Side-chain changes in a minibinder against a Clostridiaceae head-tail adaptor protein

Target, a head-tail adaptor protein from Clostridiaceae: MKGNEYYKKYIEKLINANPTDITIKRQVKTDDGYGGETVTTTSHSIKGHLYSKKTVRELLDISGQRTAFAAVAAEKLLCLPTEDIEEGDTFTVENRKYKVSLVKNYLDICQQIELTVIKT

Starting minibinder, 72 residues: MRRRFRFKDEERLERAERLLKAFIDAFRDFRKDPGKATEKIIEIFIELMREFSKMSEEDAEEFIDEDAELLR

Predicted structure:
């Protein structure tokens, strides 16, 4: 699709302005032939833009009245559609461990990755 | 007005157009300082991608091909 190449070029520029190089760790389970399984860890590198989206949620009391607001941060990764990343993958950036919770693909233009922070 | 109108969701097409124009405007500021990528620019673009995913494949392709020239 000719038009989506223009969109992808814009996303590529956004990523390359502040890129993060990521080493993906992925667990692969293989049948050992004896009714058990062997787990191996593979790794490979991808590039993306790691960012945090903050939202504000209303906090309600037992009567449904608004009592406060809370800021909630969601960790996300923006990457090109050719990057190899799957749900369950993990990686570490600046001593924070992330797990990929959802991969959203958009028309072969980009991927938006939802992350969960895991303490290390 | 080059847009073709059909019995599809015209409100969605209007939202997509507004989002594309907002992205172009925000990207103009990014071009002035490309060392900064902002959450706002990315989220505008992601919202546009969400609108595309809610269109038919044909409508999304038509929008992308006809309006991508605004990205030149």
């Amino acid at each position: 699709m000719k038009g989506n190449e223009y969109y992808k070029k814009y996303i590529e520029k956004l990523i390359n302005a502040n890129p993060t190089d990521i080493t993906i760790k992925r667990q692969v389970k293989t049948d050992d032939g004896y009714g058990g399984e062997t787990v191996t860890t593979t790794s490979h590198s991808i590039k993306g833009h790691l960012y945090s989206k903050k939202t504000v949620r209303e906090l309600l009391d037992i009567s449904g009245q608004r009592t406060a607001f809370a800021a909630v941060a969601a960790e996300k990764l923006l990457c090109l559609p050719t990057e190899d990343i799957e749900e369950g993958d993990t990686f570490t950036v600046e001593n924070r461990k992330y797990k990929v919770s959802l991969v959203k693909n958009y028309l072969d233009i980009c991927q938006q990755i939802e992350l969960t922070v895991i303490k290390t | 007005m080059r847009r073709r109108f059909r019995f599809k969701d015209e409100e969605r097409l209007e939202r997509a157009e507004r989002l594309l124009k907002a992205f172009i405007d925000a990207f103009r500021d990014f071009r002035k300082d490309p060392g900064k990528a902002t959450e706002k620019i990315i989220e505008i673009f992601i919202e546009l991608m969400r609108e595309f995913s809610k269109m038919s494949e044909e409508d999304a392709e038509e929008f992308i091909d006809e309006d991508a020239e605004l990205l030149r």

The site combines a helical face of the target, bearing Tyr6, Tyr7, Tyr10 and Leu14, with strands bearing Tyr51, Lys53, Lys104, Tyr106 and Gln112. Binder helices 1 and 3 meet the helical face, while helix 2 spans both regions. All structures and binding outcomes here come from computation, not measurement. Each candidate mutates the best binder so far, called the reference, which changes only when surpassed.

1. The first candidate models I64Y+L71V, which appears to impair binding. In helix 3, Ile64 lies against target Gly3, Asn4 and Tyr7, and Leu71 against target Tyr6, Tyr7 and Tyr10. The candidate cannot be placed reliably, so crowding by tyrosine and lost reach with valine are only possibilities.

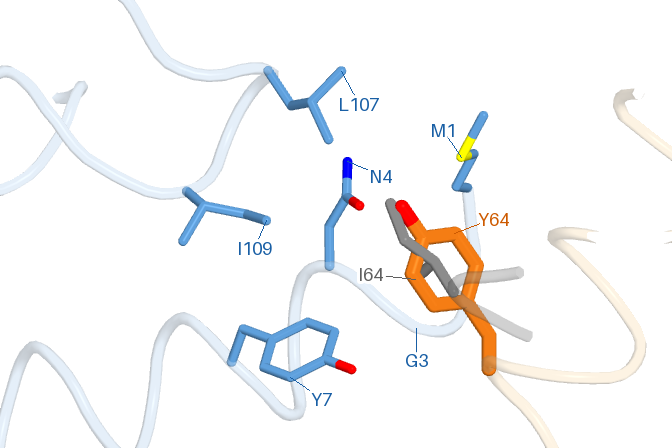
I64Y near target Gly3, Asn4 and Tyr7, with the old side chain gray, the new one orange and target residues blue. In every panel, a dashed line is a polar contact in that particular model; some don't hold up in repeat predictions, and the text doesn't count them.

2. Computationally, the binder carrying A37I+E39D binds comparably to the reference. Both original residues only graze the target. Loop residue Ile37 now reaches target Leu14, while Asp39 in helix 2 hydrogen-bonds to target His49 and contacts Tyr51, yet these additions bring no clear benefit.

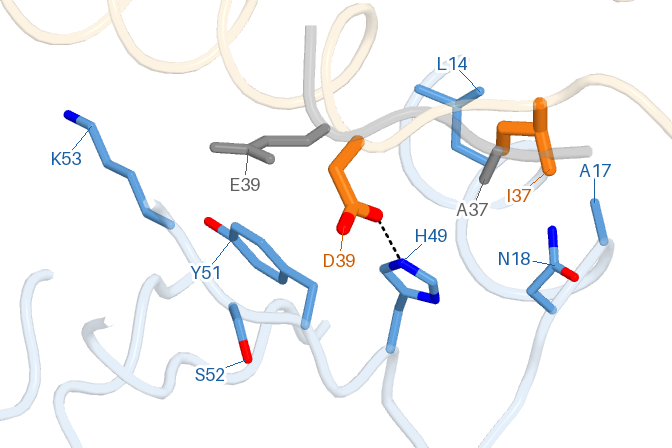
E39D and A37I near target Leu14, His49 and Tyr51.

3. When E39I+F45L+A68S enters the binder, predicted affinity falls sharply. No dependable complex emerges. Glu39 and Ala68 are peripheral, whereas Phe45 in helix 2 nestles among target Tyr7, Ile11, Ile109 and Cys110, making loss of its ring the likeliest cause.

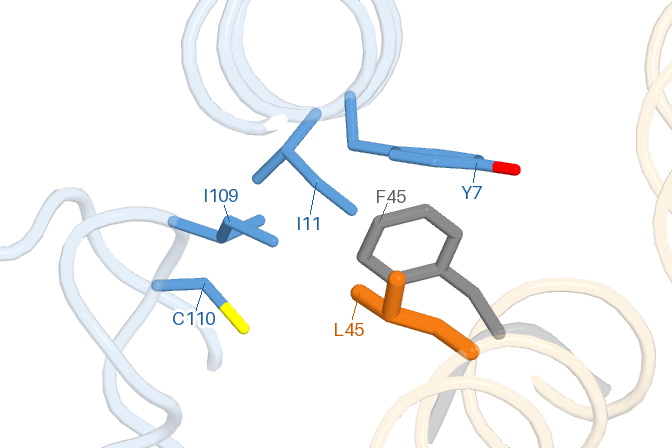
F45L among target Tyr7, Ile11, Ile109 and Cys110.

4. The binder carrying R31I+S53E is predicted to outperform the reference. Ile31 in helix 1 gives up arginine's hydrogen bond to target Tyr10 but removes a positive charge near target Lys13. In helix 2, Glu53 replaces an unengaged serine, forming a salt bridge with target Lys104 and contacting Tyr106. Either change could help on this lysine-bearing surface, and both carry forward.

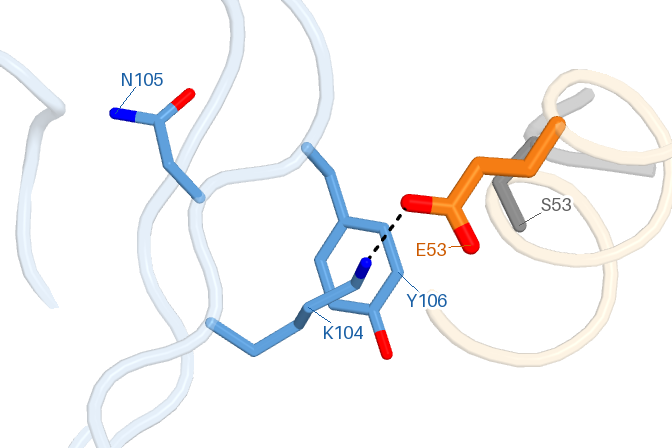
S53E beside target Lys104, Asn105 and Tyr106.

5. Modelled affinity following I46T+R50H is essentially unchanged. In helix 2, Thr46 trades isoleucine's packing against target Tyr106 and Gln112 for a hydrogen bond to Gln112, perhaps an even exchange. His50, like the arginine, only skims the target.

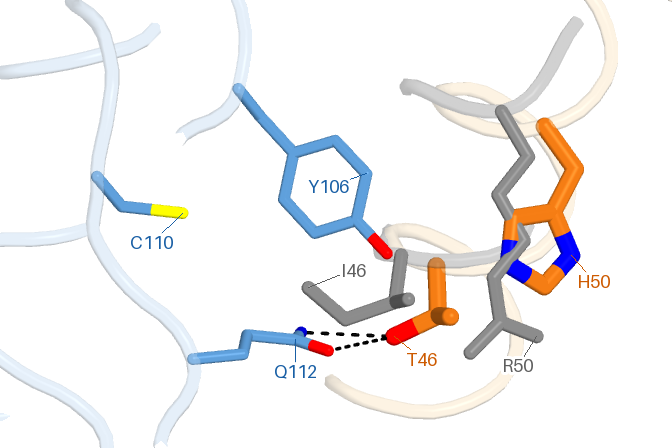
I46T and R50H near target Tyr106 and Gln112.

6. The next model carries I42V+E43A+R72F, which appears to weaken binding. Val42 retains contact with target Tyr51 and Leu78, and terminal Phe72 exchanges a hydrogen bond to target Tyr6 for wider aromatic contact. Ala43 in helix 2 forfeits glutamate's salt bridge to target Lys53 and hydrogen bonds to Tyr51 and Gln112, plausibly the main cost.

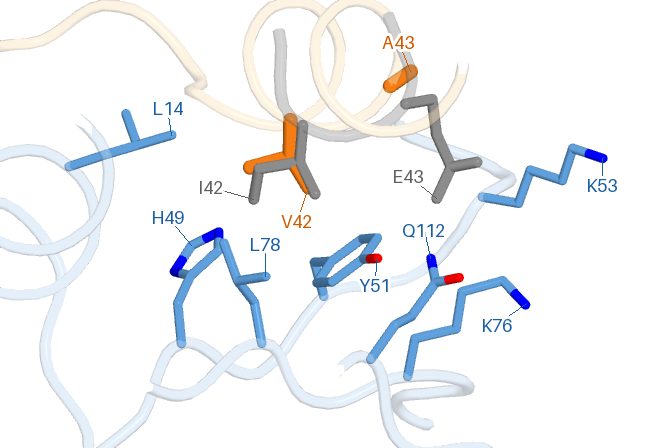
I42V and E43A near target Tyr51, Lys53, Leu78 and Gln112.

7. In the calculations, F23Y+E43G compares very unfavorably with the reference. The binding arrangement is left uncertain. Tyrosine adds a hydroxyl where Phe23 of helix 1 meets target Tyr10 and Leu14, while glycine removes Glu43's polar contacts and may loosen helix 2.

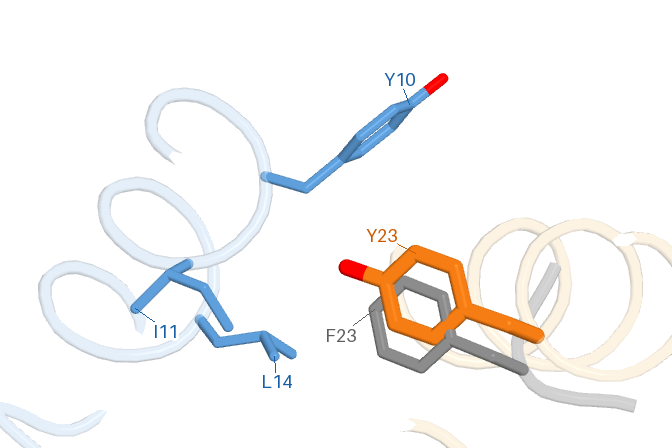
F23Y beside target Tyr10, Ile11 and Leu14.

8. With L20A+F27H in helix 1, predicted affinity drops. Position 20 stays marginal, with or without its larger side chain. His27 keeps phenylalanine's contacts with target Tyr10 and Lys13 and hydrogen-bonds to the Tyr10 backbone, but loses Leu14, suggesting that nonpolar coverage matters more here.

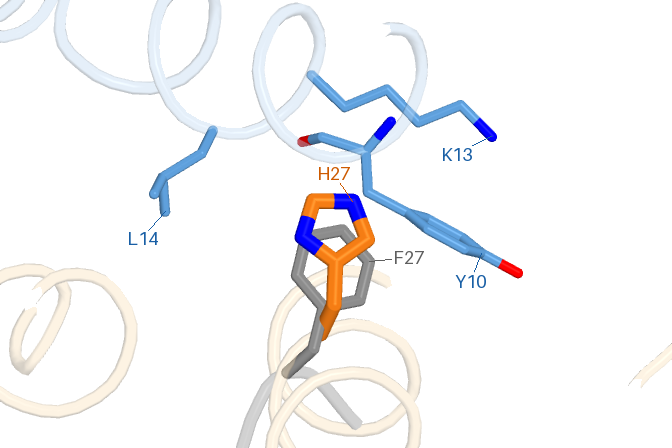
F27H beside target Tyr10, Lys13 and Leu14.

9. The candidate with F45Q+I64M greatly underperforms the reference in predicted binding. It yields no trustworthy placement. Glutamine would put a polar amide into Phe45's hydrophobic pocket, and flexible methionine may fit near target Gly3 less well than isoleucine, but the effects cannot be separated.

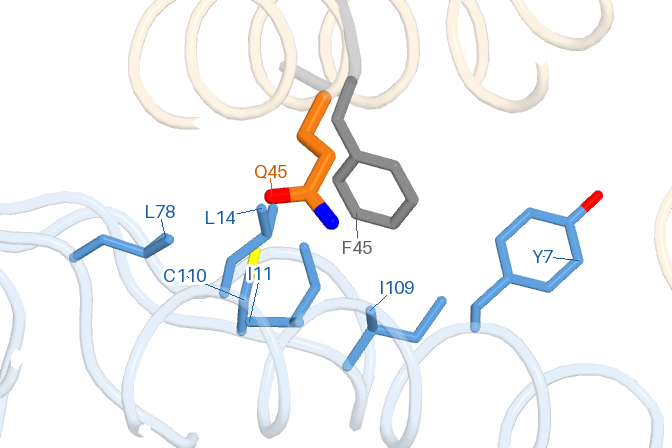
F45Q, laid onto the reference's pose, among target Tyr7, Ile11, Ile109 and Cys110.

10. Computed affinity after F23Y+I46V+I64N turns out much lower. Again the complex is unresolved. Valine trims the side chain facing target Tyr106, while the other mutations bring polar groups to nonpolar contacts with target Tyr10, Leu14 and Tyr7, a plausible penalty.

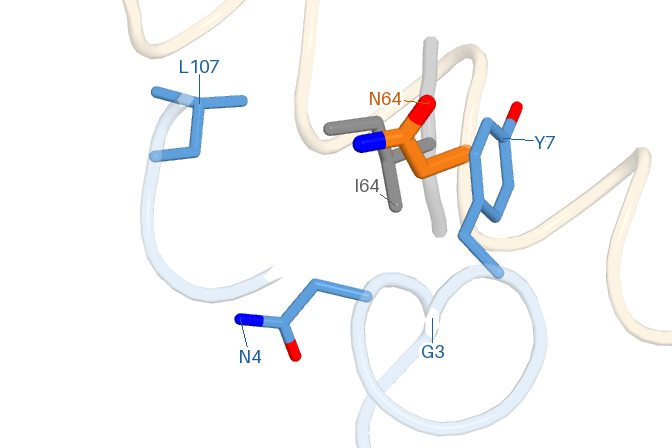
I64N, laid onto the reference's pose, near target Gly3, Asn4 and Tyr7.

11. Modelled here is L48M+R72Y, which appears to impair binding. Met48 in helix 2 settles against target Tyr7, which leucine only brushes. Tyr72, however, loses arginine's hydrogen bond and packing with target Tyr6, which may outweigh that gain.

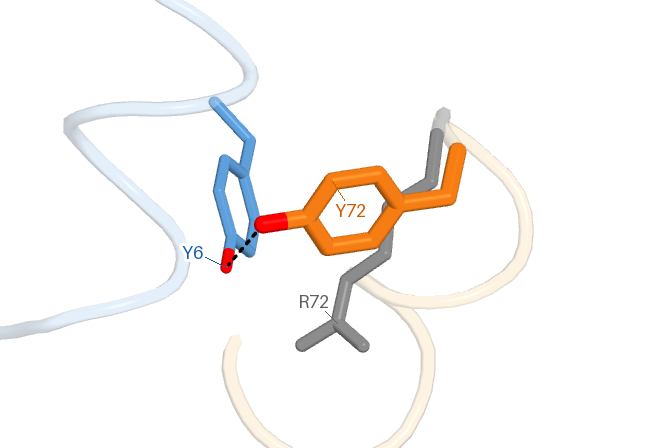
R72Y beside target Tyr6.

12. Computationally, I42T+E43D+E53V binds less well than the reference. Thr42 loses target Leu78. The shorter Asp43 keeps the salt bridge to target Lys53 but not the hydrogen bonds to Tyr51 and Gln112, and Val53 contacts target Tyr106 without pairing with Lys104. These losses along helix 2 may add up.

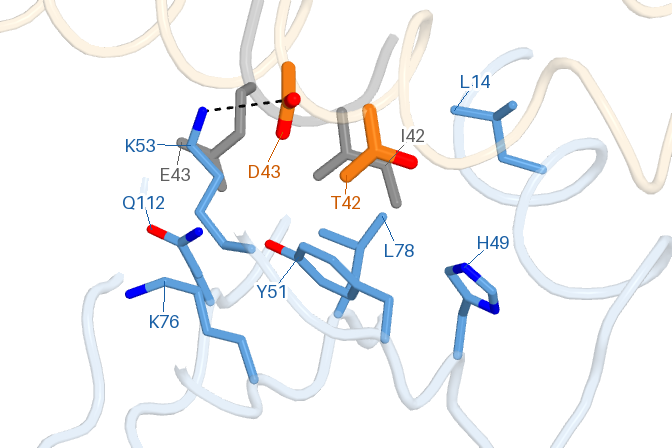
I42T and E43D near target Tyr51, Lys53, Leu78 and Gln112.

13. When E43L+E53D is introduced, expected affinity falls steeply. The model offers no credible docking. Leucine cannot supply Glu43's polar bonds, and aspartate, though still acidic, may be too short to reach target Lys104 and Tyr106.

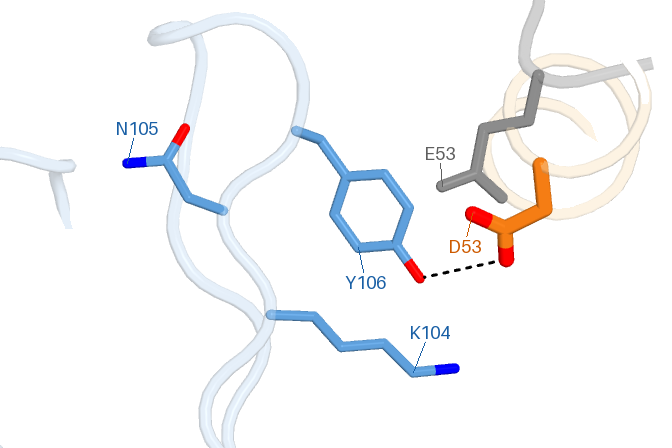
E53D near target Lys104, Asn105 and Tyr106.

14. The binder carrying I46V+R50K roughly matches the reference in predicted binding. Val46 preserves the contacts with target Tyr106 and Gln112, and Lys50 remains peripheral. This tolerance suggests that F23Y or I64N, rather than I46V, explains candidate 10.

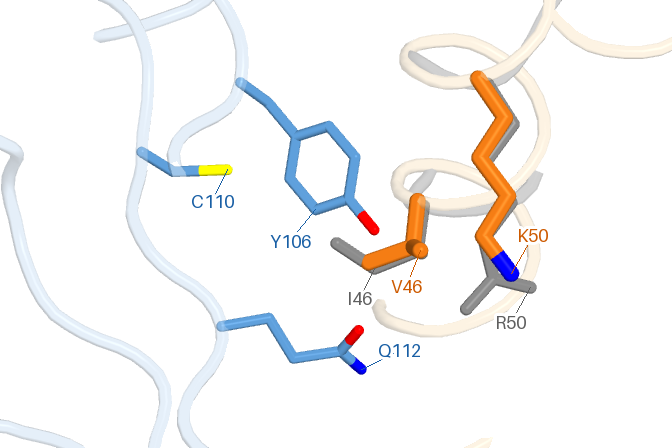
I46V and R50K near target Tyr106 and Gln112.

15. Predicted affinity following R50E+E61Q turns out higher. Unlike arginine, histidine or lysine, Glu50 both hydrogen-bonds to target Tyr106 and rests against it. Gln61 in helix 3 gains a hydrogen bond to target Asn4, where glutamate has no lasting contact. Either may contribute, and this candidate becomes the reference.

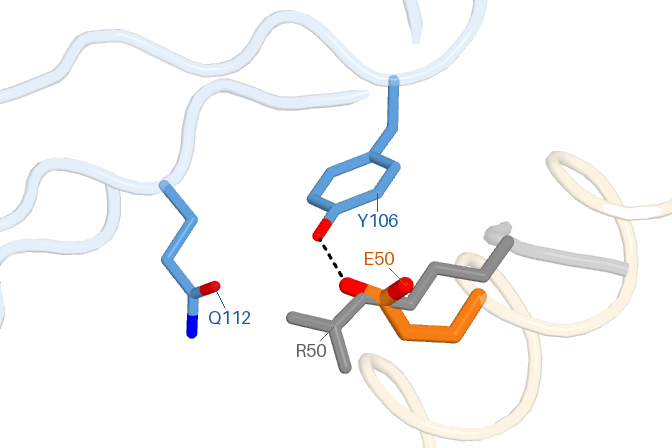
R50E beside target Tyr106 and Gln112.

16. This model contains L20R+I41M+I64Y, which appears to impair binding severely. Arg20 stays marginal and Met41 retains target Leu14. Tyr64 exchanges target Gly3 for Leu107, while binder Phe23 and Phe27 both lose target Leu14. The bulkier ring may shift the binder, although its effect is not isolated.

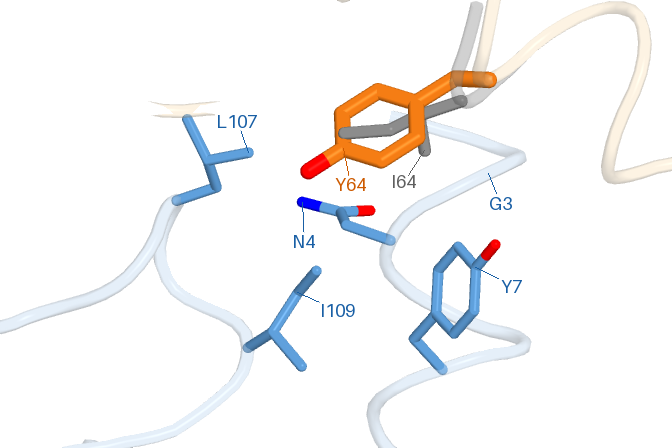
I64Y near target Gly3, Asn4, Tyr7 and Leu107.

17. Computationally, the binder carrying E53R+D67H+A68M compares favorably with the reference. Arg53 abandons the salt bridge with target Lys104, but hydrogen-bonds to the Asn105 backbone and lies against Tyr106, so reach may matter more than charge here. In helix 3, Met68 extends alanine's contact with target Tyr6 to Lys2 and Gly3, while position 67 remains unengaged. All three mutations are kept, with individual contributions unknown.

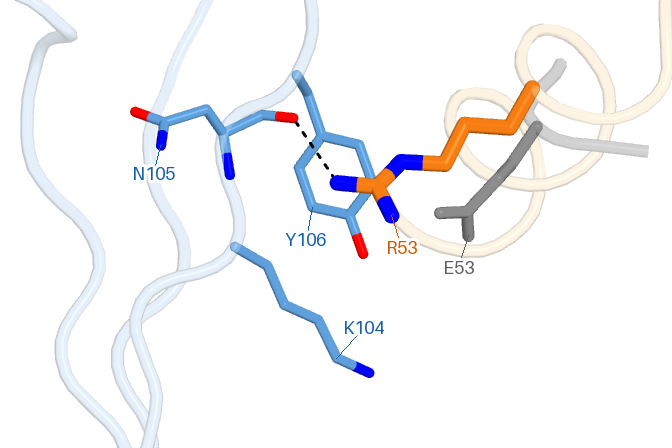
E53R beside target Lys104, Asn105 and Tyr106.

Candidate 17 is the best overall, with a confidently modelled interface and far better predicted binding than the start. It carries R31I+R50E+S53R+E61Q+D67H+A68M.

Final binder: MRRRFRFKDEERLERAERLLKAFIDAFRDFIKDPGKATEKIIEIFIELMEEFRKMSEEDAQEFIDEHMELLR

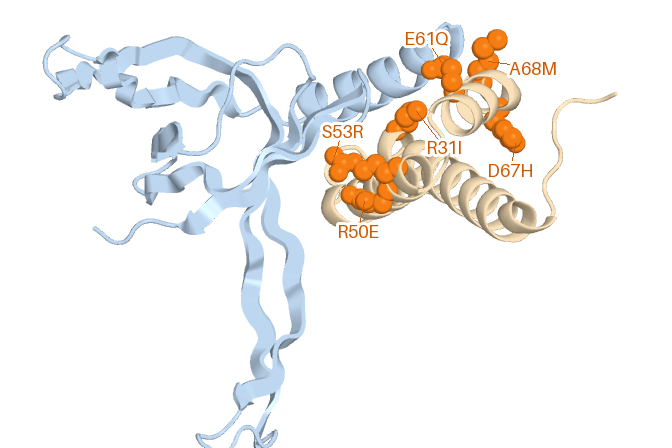
The final complex, with the target pale blue, the binder pale orange and side chains differing from the start as orange spheres.

The predictions favor a nonpolar core on the binder: Phe23 and Phe27 over target Tyr10 and Leu14, Phe45 among target Tyr7, Ile11, Ile109 and Cys110, Ile64 against target Gly3 and Tyr7, and Leu71 along the target's helical tyrosines. Binder position 42 appears to suit a hydrophobic side chain reaching target Leu78, whereas position 46 tolerates valine or threonine. Glu43 is worth retaining, as every candidate replacing it scores lower, although the final model preserves only its contact with target Lys53.

Around this core, the predictions favor long side chains that reach the target: Glu50 and Arg53 at target Tyr106, Gln61 at target Asn4, and Met68 near the target's N-terminus. They disfavor polar or smaller replacements for the core phenylalanines, each tested substitute for Ile64, and possibly aromatics at position 72. Because the mutations always come in groups, these preferences remain inferences.